# Reading the binding surface of urease subunit gamma

Let us begin with a glutamine. It sat on an exposed strand of our target, urease subunit gamma from Pseudomonadota, offering a partner both backbone hydrogen bonds and a long polar side chain. Beside that strand lay a helical face, hydrophobic at one end and charged at the other.

Here is the target: MDLRPFPFPLRQRGELLVDPRVEPRARLARGVKLNHPEAIALITDYVVEGARDGRSVADLMQAGAHVITKDQCMDGIPEMIHDVQVEATFPDGTKLVTVHHPIR

And here is the starting design, an 89-residue minibinder: DDEEEENSEEALKLMRELRKKLEKLAEENGIDVDVRFALVNVPNPDGTNFFLVIVKTKDGKPFIFVFPDSNEESIEEDAEEIVEYLKEN

In silico complex, binder last:
Amino acid sequence: MDLRPFPFPLRQRGELLVDPRVEPRARLARGVKLNHPEAIALITDYVVEGARDGRSVADLMQAGAHVITKDQCMDGIPEMIHDVQVEATFPDGTKLVTVHHPIR
Amino acid sequence: DDEEEENSEEALKLMRELRKKLEKLAEENGIDVDVRFALVNVPNPDGTNFFLVIVKTKDGKPFIFVFPDSNEESIEEDAEEIVEYLKEN
Repeated sequence: MDLRPFPFPLRQRGELLVDPRVEPRARLARGVKLNHPEAIALITDYVVEGARDGRSVADLMQAGAHVITKDQCMDGIPEMIHDVQVEATFPDGTKLVTVHHPIR
Repeated sequence: DDEEEENSEEALKLMRELRKKLEKLAEENGIDVDVRFALVNVPNPDGTNFFLVIVKTKDGKPFIFVFPDSNEESIEEDAEEIVEYLKEN
């Protein structure tokens, strides 16, 4: 039985190769729910790309919580993720963006 | 909770150290990287955190590494593992 409380159950260092722009979006288009690392990767990429576009920290903190919904994720994933903290590069420097309760 | 806040600050420090080591090691191996990372606060009894390292190479293909239990002793090995993987791919 695979309980999947972690996306990397066995070895102390799991490797997961995911293109955050392609694979999570392709899965959603097929109606496939996201797993833990896919959800985090998509939110993280949204924030990082928004930072490169020059959006404000305040804007990204708010918008990052609306990137994906509870129904787009496997059961239990939204409750496992309280905060995602992303250190992202903005045109004027590196800043920390914290997305609270990112999956609703 | 002060303990959760302290754990988050320690995790962020480790993430910055990992980035620093990774960028240095990648440069030494001729690999151009754009390192991004995220700290994920997971609600479990011991308040453990994951962090996820997203590394892009010059070709733009992202590689994602997840470290459920990073510490000062493992970050050097983590950086070496990432660079070794990038050399193969």

Every structure and outcome here was computed, with a predicted interface deciding each verdict in place of an experiment.

In the starting model, the binder's first strand paired with the target's strand at His82, Asp83 and that glutamine, Gln85. Binder Arg36 formed salt bridges with target Asp45 and Glu49, while the first helix reached target Glu87 and Leu96. Each candidate was built on the running best and compared with it.

## The strand edge and its surroundings

We start with binder Leu39→Tyr, which left predicted binding essentially unchanged. Although the pose shifted, tyrosine did what leucine had done, hydrogen bonding to the backbone of target Gln85 and packing against that residue. A backbone bond can survive a change of side chain, which may explain the tolerance. The starting design remained the running best.

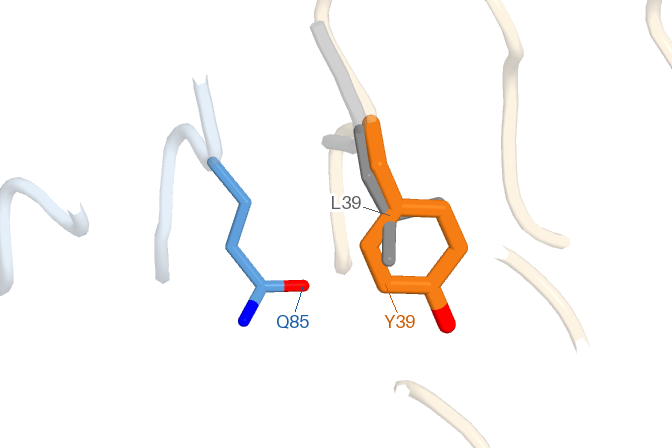
Binder Leu39→Tyr beside target Gln85, with the old side chain in gray, the new one in orange and target residues in blue. The close-ups each come from a single predicted structure, whose polar contacts are dashed; the text follows the consensus of the predictions, so the two can differ.

The combination Phe50→Glu + Glu81→Met + Tyr85→Phe scored about level with the running best. In the binder's second strand, Phe50 had rested on target Phe6 and His36, whereas glutamate only grazed His36. In the second helix, Met81 brushed target Arg13 and Gly14, and Phe85 settled on Leu16. The pose moved, giving the third strand a backbone bond to target Leu17 but costing binder Asn41 its bond to Asp83. Gains and losses perhaps cancelled, and nothing was kept.

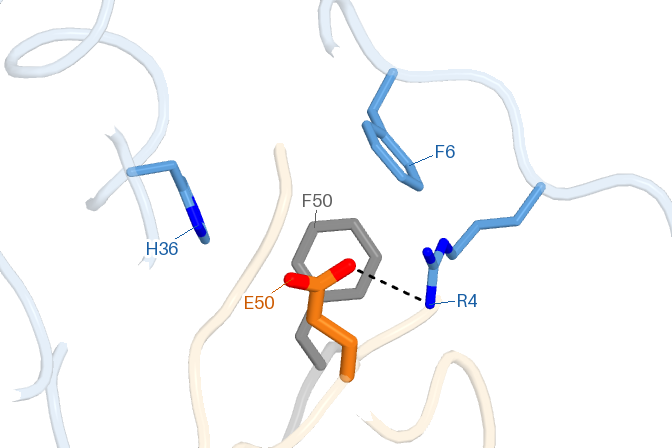
Binder Phe50→Glu with target Arg4, Phe6 and His36.

With Ser8→Leu + Asn41→Gln, predicted binding improved. In the first helix, leucine packed against target Gln85, which serine had scarcely reached, although binder Leu39 lost its own packing there. Gln41 preserved the backbone bonds to target His82 and Asp83, and added packing on Asp83 and a hydrogen bond to Gln85. Its extra methylene plausibly supplied the reach, but either mutation could have driven the gain. Both were carried forward.

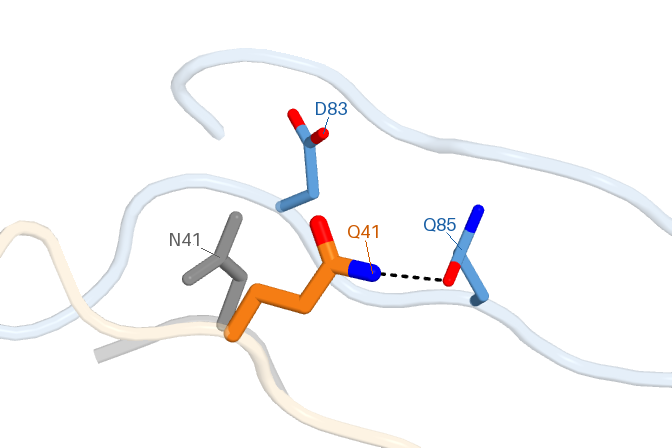
Binder Asn41→Gln with target Asp83 and Gln85.

Next came Arg16→Tyr + Phe37→Ser + Pro43→Leu, a candidate expected to reduce affinity. The model could not place it reliably, so we can only consider what was removed. Binder Arg16 had formed a salt bridge with target Glu87, Phe37 had lightly touched the target's strand, and Pro43, in a loop, had leaned on Glu79, Met80 and His82. Losing the charge, the aromatic bulk or the loop's rigidity might each have mattered. The candidate was dropped.

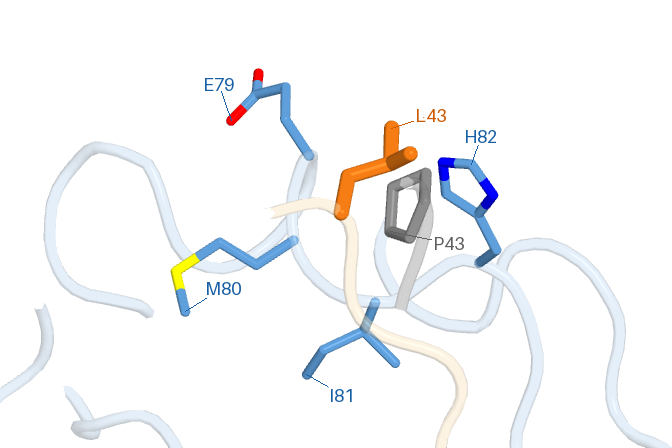
Binder Pro43→Leu near target Glu79, Met80, Ile81 and His82.

Glu81→Lys, alone in the binder's second helix, scored above the running best. The contacts did not explain this: glutamate had skimmed target Arg13 and Gly14, lysine had no lasting partner, and binder Leu8 and Leu12 lost packing on Gln85 and Leu96. A positive charge may have suited this acid-rich target at longer range. Lys81 stayed.

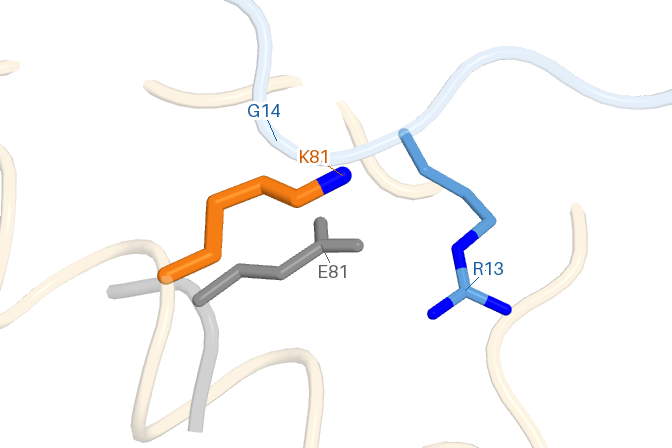
Binder Glu81→Lys near target Arg13 and Gly14.

## The sheet against the helical face

In the binder's third strand, Val66→Met reduced predicted binding. Valine had packed on target Leu17, but in a shifted pose methionine made only glancing contact with Phe6. Binder Leu8 and Leu12 regained their packing, yet that did not compensate. In this setting the longer side chain apparently found no snug seat, and valine was retained.

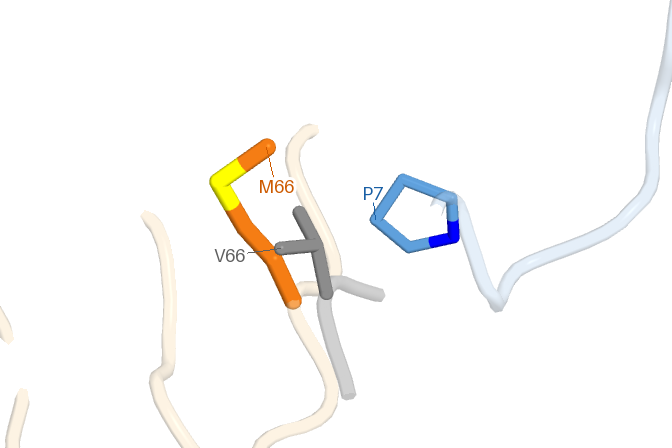
Binder Val66→Met near target Pro7, with the old binder laid onto the new pose.

Ala38→Glu + Val66→Phe + Pro68→His scored far below the running best. Where the first strand's alanine had fitted lightly, glutamate pressed against target Ile40, Thr44 and Val84. Phe66 lay on target Gly14 instead of Leu17, and His68 gave up proline's contact with Phe8. As the pose changed, binder Lys56 gained a salt bridge to Glu49, but Arg36 lost its bridge to Asp45 and Gln41 its backbone bond to His82. A charge in largely nonpolar surroundings was a plausible culprit, though it was not tested alone. None was adopted.

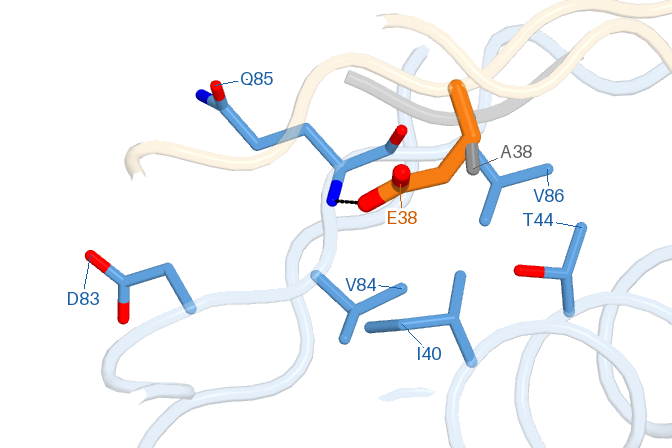
Binder Ala38→Glu among target Ile40, Thr44, Asp83, Val84, Gln85 and Val86.

For Arg36→Lys + Asp78→Gly, predicted binding fell sharply, and no trustworthy pose emerged. Binder Arg36 had bridged target Asp45 and Glu49 and packed on Val48, while Asp78, in the second helix, had no regular target contact. Lysine keeps the charge with a different reach, and glycine tends to destabilize helices. This discarded pair could not separate those effects.

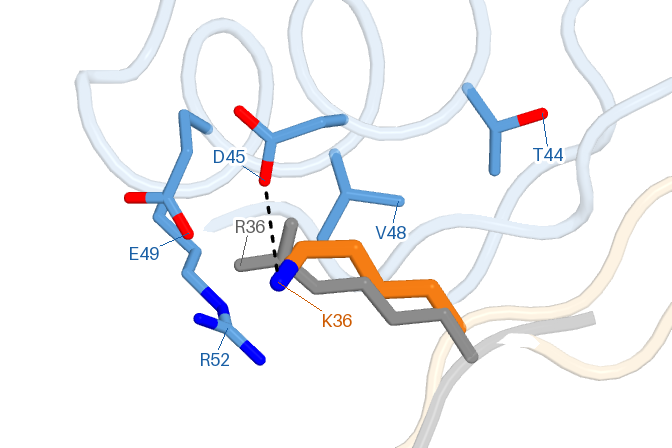
Binder Arg36→Lys with target Thr44, Asp45, Val48, Glu49 and Arg52.

Phe37→Arg + Phe63→Ile + Pro68→Val was expected to reduce affinity greatly, and its placement was too uncertain to interpret. Binder Pro68 had packed on target Phe8, but Phe37 had only brushed the region from Gln85 to Glu87 and Thr44, and Phe63 had grazed Pro20. Those phenylalanines may have mattered more to the binder's own fold. The running best stood.

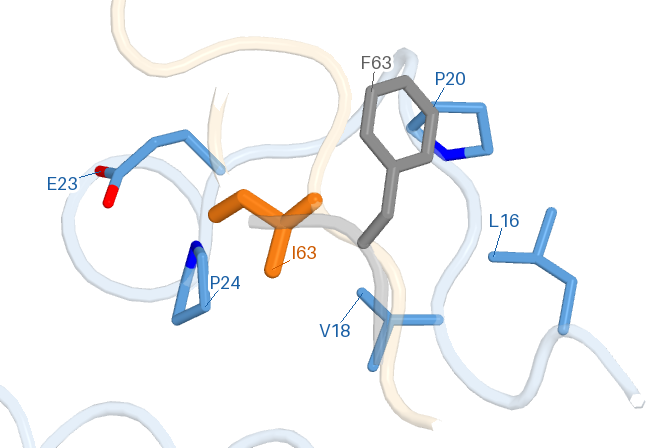
Binder Phe63→Ile near target Leu16, Val18, Pro20, Glu23 and Pro24, with the variant laid onto the earlier design's pose.

Then came Pro62→Val + Val66→Met + Asp78→His, and predicted binding improved. This time binder Met66 kept the contact with target Leu17 and extended to Phe8 and Pro37. Val62 lightly touched Pro20, as proline had, and also Glu23. His78 stayed clear of the target, and binder Leu12 returned to Leu96. Remember that methionine alone had scored lower. Replacing a strand proline or removing a negative charge may have changed how it fitted, so the credit belonged to the set, which was carried forward.

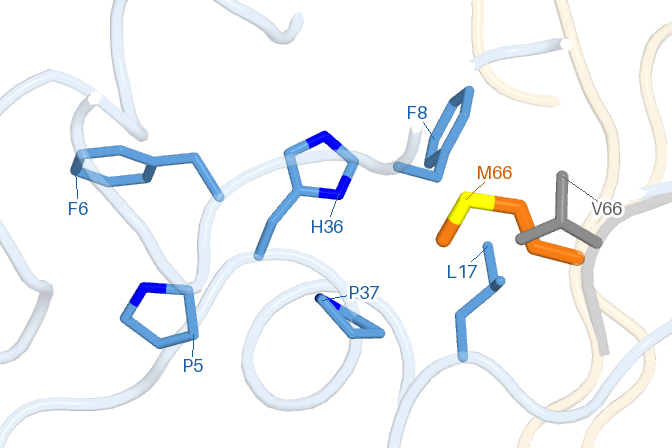
Binder Val66→Met with target Pro5, Phe6, Phe8, Leu17, His36 and Pro37.

Predicted binding was greatly reduced by Ala38→Leu + Phe67→Ile + Glu73→Lys, for which the model found no dependable arrangement. Binder Ala38 had packed on target Thr44 and Phe67 on Gly14, while the loop residue Glu73 had no stable partner. Both candidates that enlarged Ala38 had now fared badly, suggesting limited room there, although each carried other mutations. This one was also set aside.

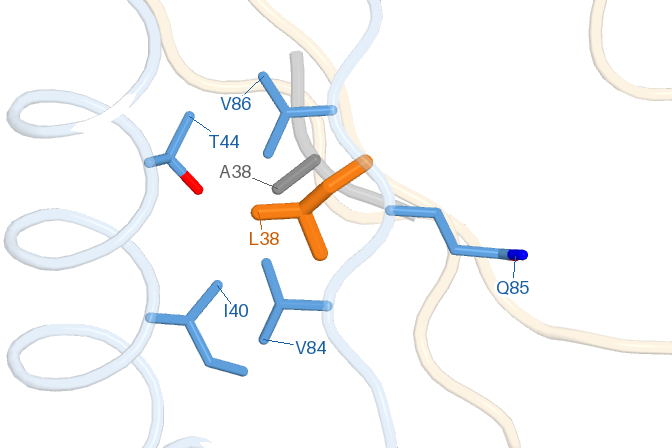
Binder Ala38→Leu with target Ile40, Thr44, Val84, Gln85 and Val86.

## The first helix, the first strand and their neighbours

Leu8→Trp + Thr48→Trp + Glu73→Tyr scored below the running best. Binder Trp8 packed on target Gln85 and Leu96, which leucine had been only skimming. Trp48, in a loop, found new contacts with target Pro5, Phe6 and Pro7, and Tyr73 found none. However, binder Leu12 lost Leu96, and Gln41 lost its hydrogen bond to Gln85. The added bulk may have displaced more useful interactions, and it was not kept.

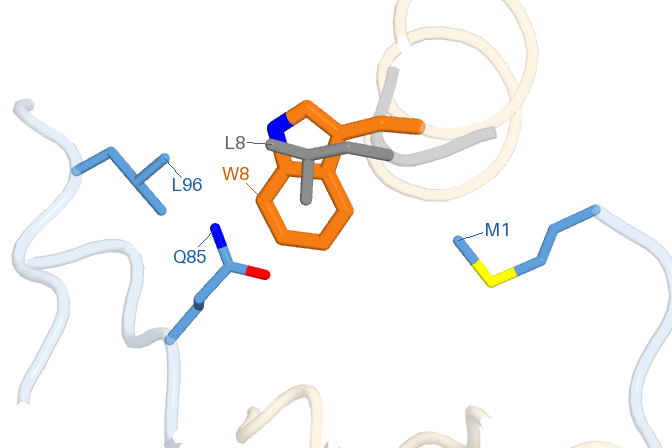
Binder Leu8→Trp with target Met1, Gln85 and Leu96.

Tried by itself, Arg36→Lys was expected to enhance affinity. Lysine preserved the salt bridges to target Asp45 and Glu49 and the packing on Val48, added packing on Asp45, and remained near the like-charged Arg52. Elsewhere, binder Ile64 gained target Pro24 and Met66 gained Ile40, while Phe50 lost His36 and Lys56 lost a bridge to Asp45. The slimmer cation perhaps let the sheet settle differently. This cast suspicion on Gly78 in the earlier pair, though the background had changed since. Lys36 joined the running best.

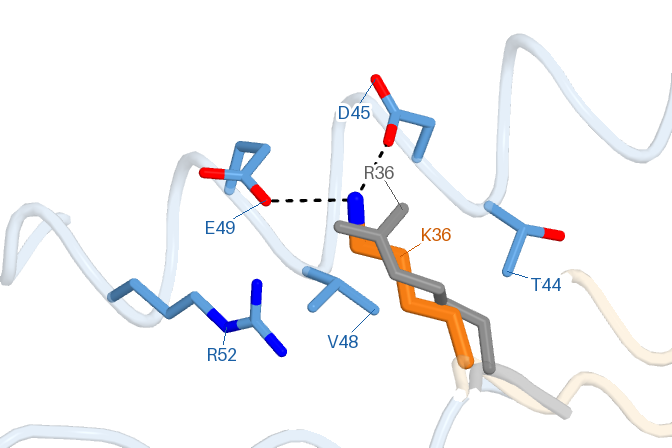
Binder Arg36→Lys with target Thr44, Asp45, Val48, Glu49 and Arg52.

Phe37→Met + Val42→Gly + Ile64→Val improved predicted binding. Binder Met37 kept phenylalanine's faint contacts, and Gly42, in the loop, still just reached target Met80 and His82. Val64 held on to Ala41 but gave up Val18 and Pro24, while binder Leu39 packed on Gln85 again. These contacts offered no clear explanation, though smaller side chains may have eased the fit. All three were retained.

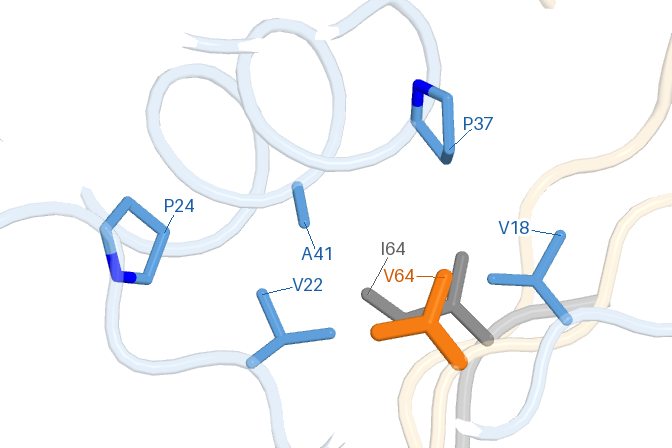
Binder Ile64→Val with target Val18, Val22, Pro24, Pro37 and Ala41.

## The rim of the interface

Back in the second helix, Lys81→Arg made no appreciable difference to predicted binding. Lysine had been brushing target Glu15, whereas arginine hydrogen bonded to Gln12. That result fitted the idea that charge mattered here more than a particular contact. Lysine stayed.

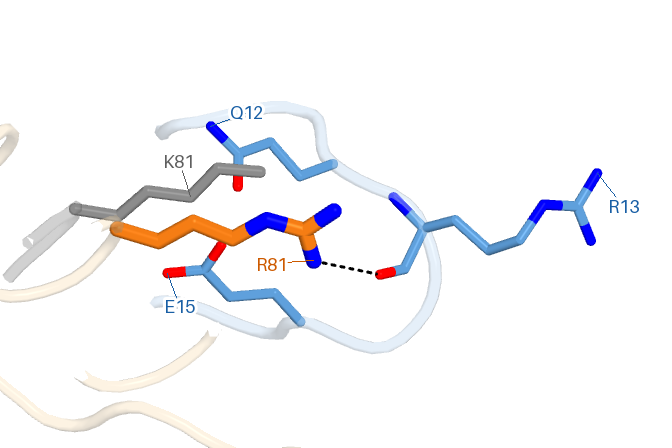
Binder Lys81→Arg with target Gln12, Arg13 and Glu15.

Pro68→Leu, in the third strand, scored about the same as the running best. Proline had hardly touched target Gly14, and leucine packed on Arg13. Extra contact with this loop seemingly offered little, so proline remained.

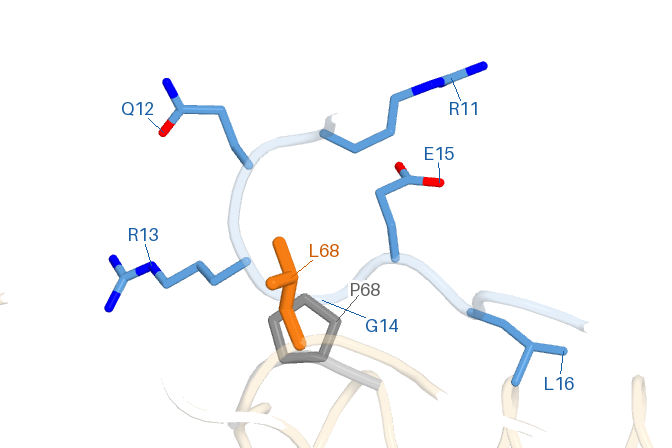
Binder Pro68→Leu beside the target stretch from Arg11 to Leu16.

With Leu8→Thr in the first helix, predicted binding was effectively unchanged. The pose shifted, threonine only grazed target Gln85 where leucine had packed, and binder Leu39 lost its packing there too. Close packing from position 8 therefore seemed dispensable in this background. The running best was unaltered.

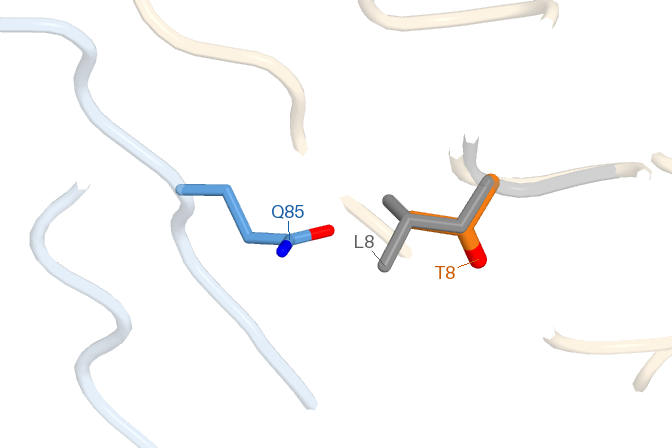
Binder Leu8→Thr beside target Gln85, with the old binder laid onto the new pose.

## What this target asks of a binder

The overall best was the candidate that introduced Phe37→Met + Val42→Gly + Ile64→Val, having inherited Leu8, Lys36, Gln41, Val62, Met66, His78 and Lys81. It scored far above the starting design, with a confidently predicted interface.

Its sequence was: DDEEEENLEEALKLMRELRKKLEKLAEENGIDVDVKMALVQGPNPDGTNFFLVIVKTKDGKVFVFMFPDSNEESIEEHAEKIVEYLKEN

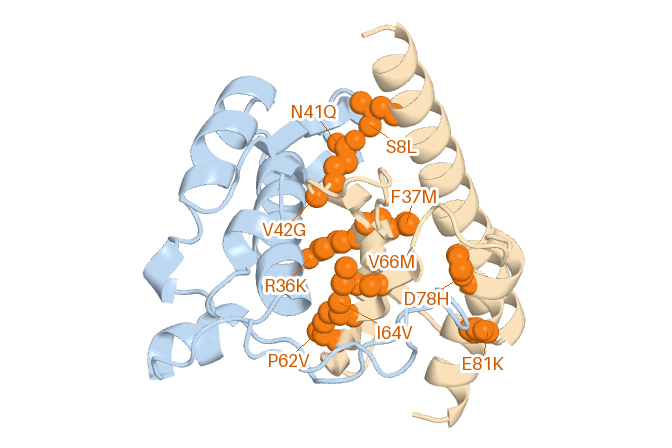
The whole final complex, with the target in pale blue, the binder in pale orange and side chains that differ from the start as orange spheres.

So what did the predictions favor? At the centre was strand pairing, from binder positions 39 and 41 to target His82, Asp83 and Gln85. Position 39 accepted leucine or tyrosine, while glutamine at 41 added a side-chain hydrogen bond. Around this lay complementary charges: lysine at 36 for target Asp45 and Glu49, Asp34 for Arg52, and Arg16 for Glu87. A cation was also preferred at binder position 81.

The best model covered target His36, Pro37, Ile40, Ala41 and Thr44 with modest nonpolar side chains, namely binder Ala38, Val40, Leu52, Ile54, Val64 and Met66, the last favored only alongside other mutations. Binder Leu12 covered target Leu96, and Pro43 rested on Glu79 and Met80.

The predictions argued against bulk or charge at binder position 38, polar replacements at 37, glycine at helical position 78 and added tryptophans at the edges, although each warning came from combined mutations. Extra rim contacts alone brought no predicted gain, and the favored designs kept the strand pairing and the salt bridges from position 36 intact.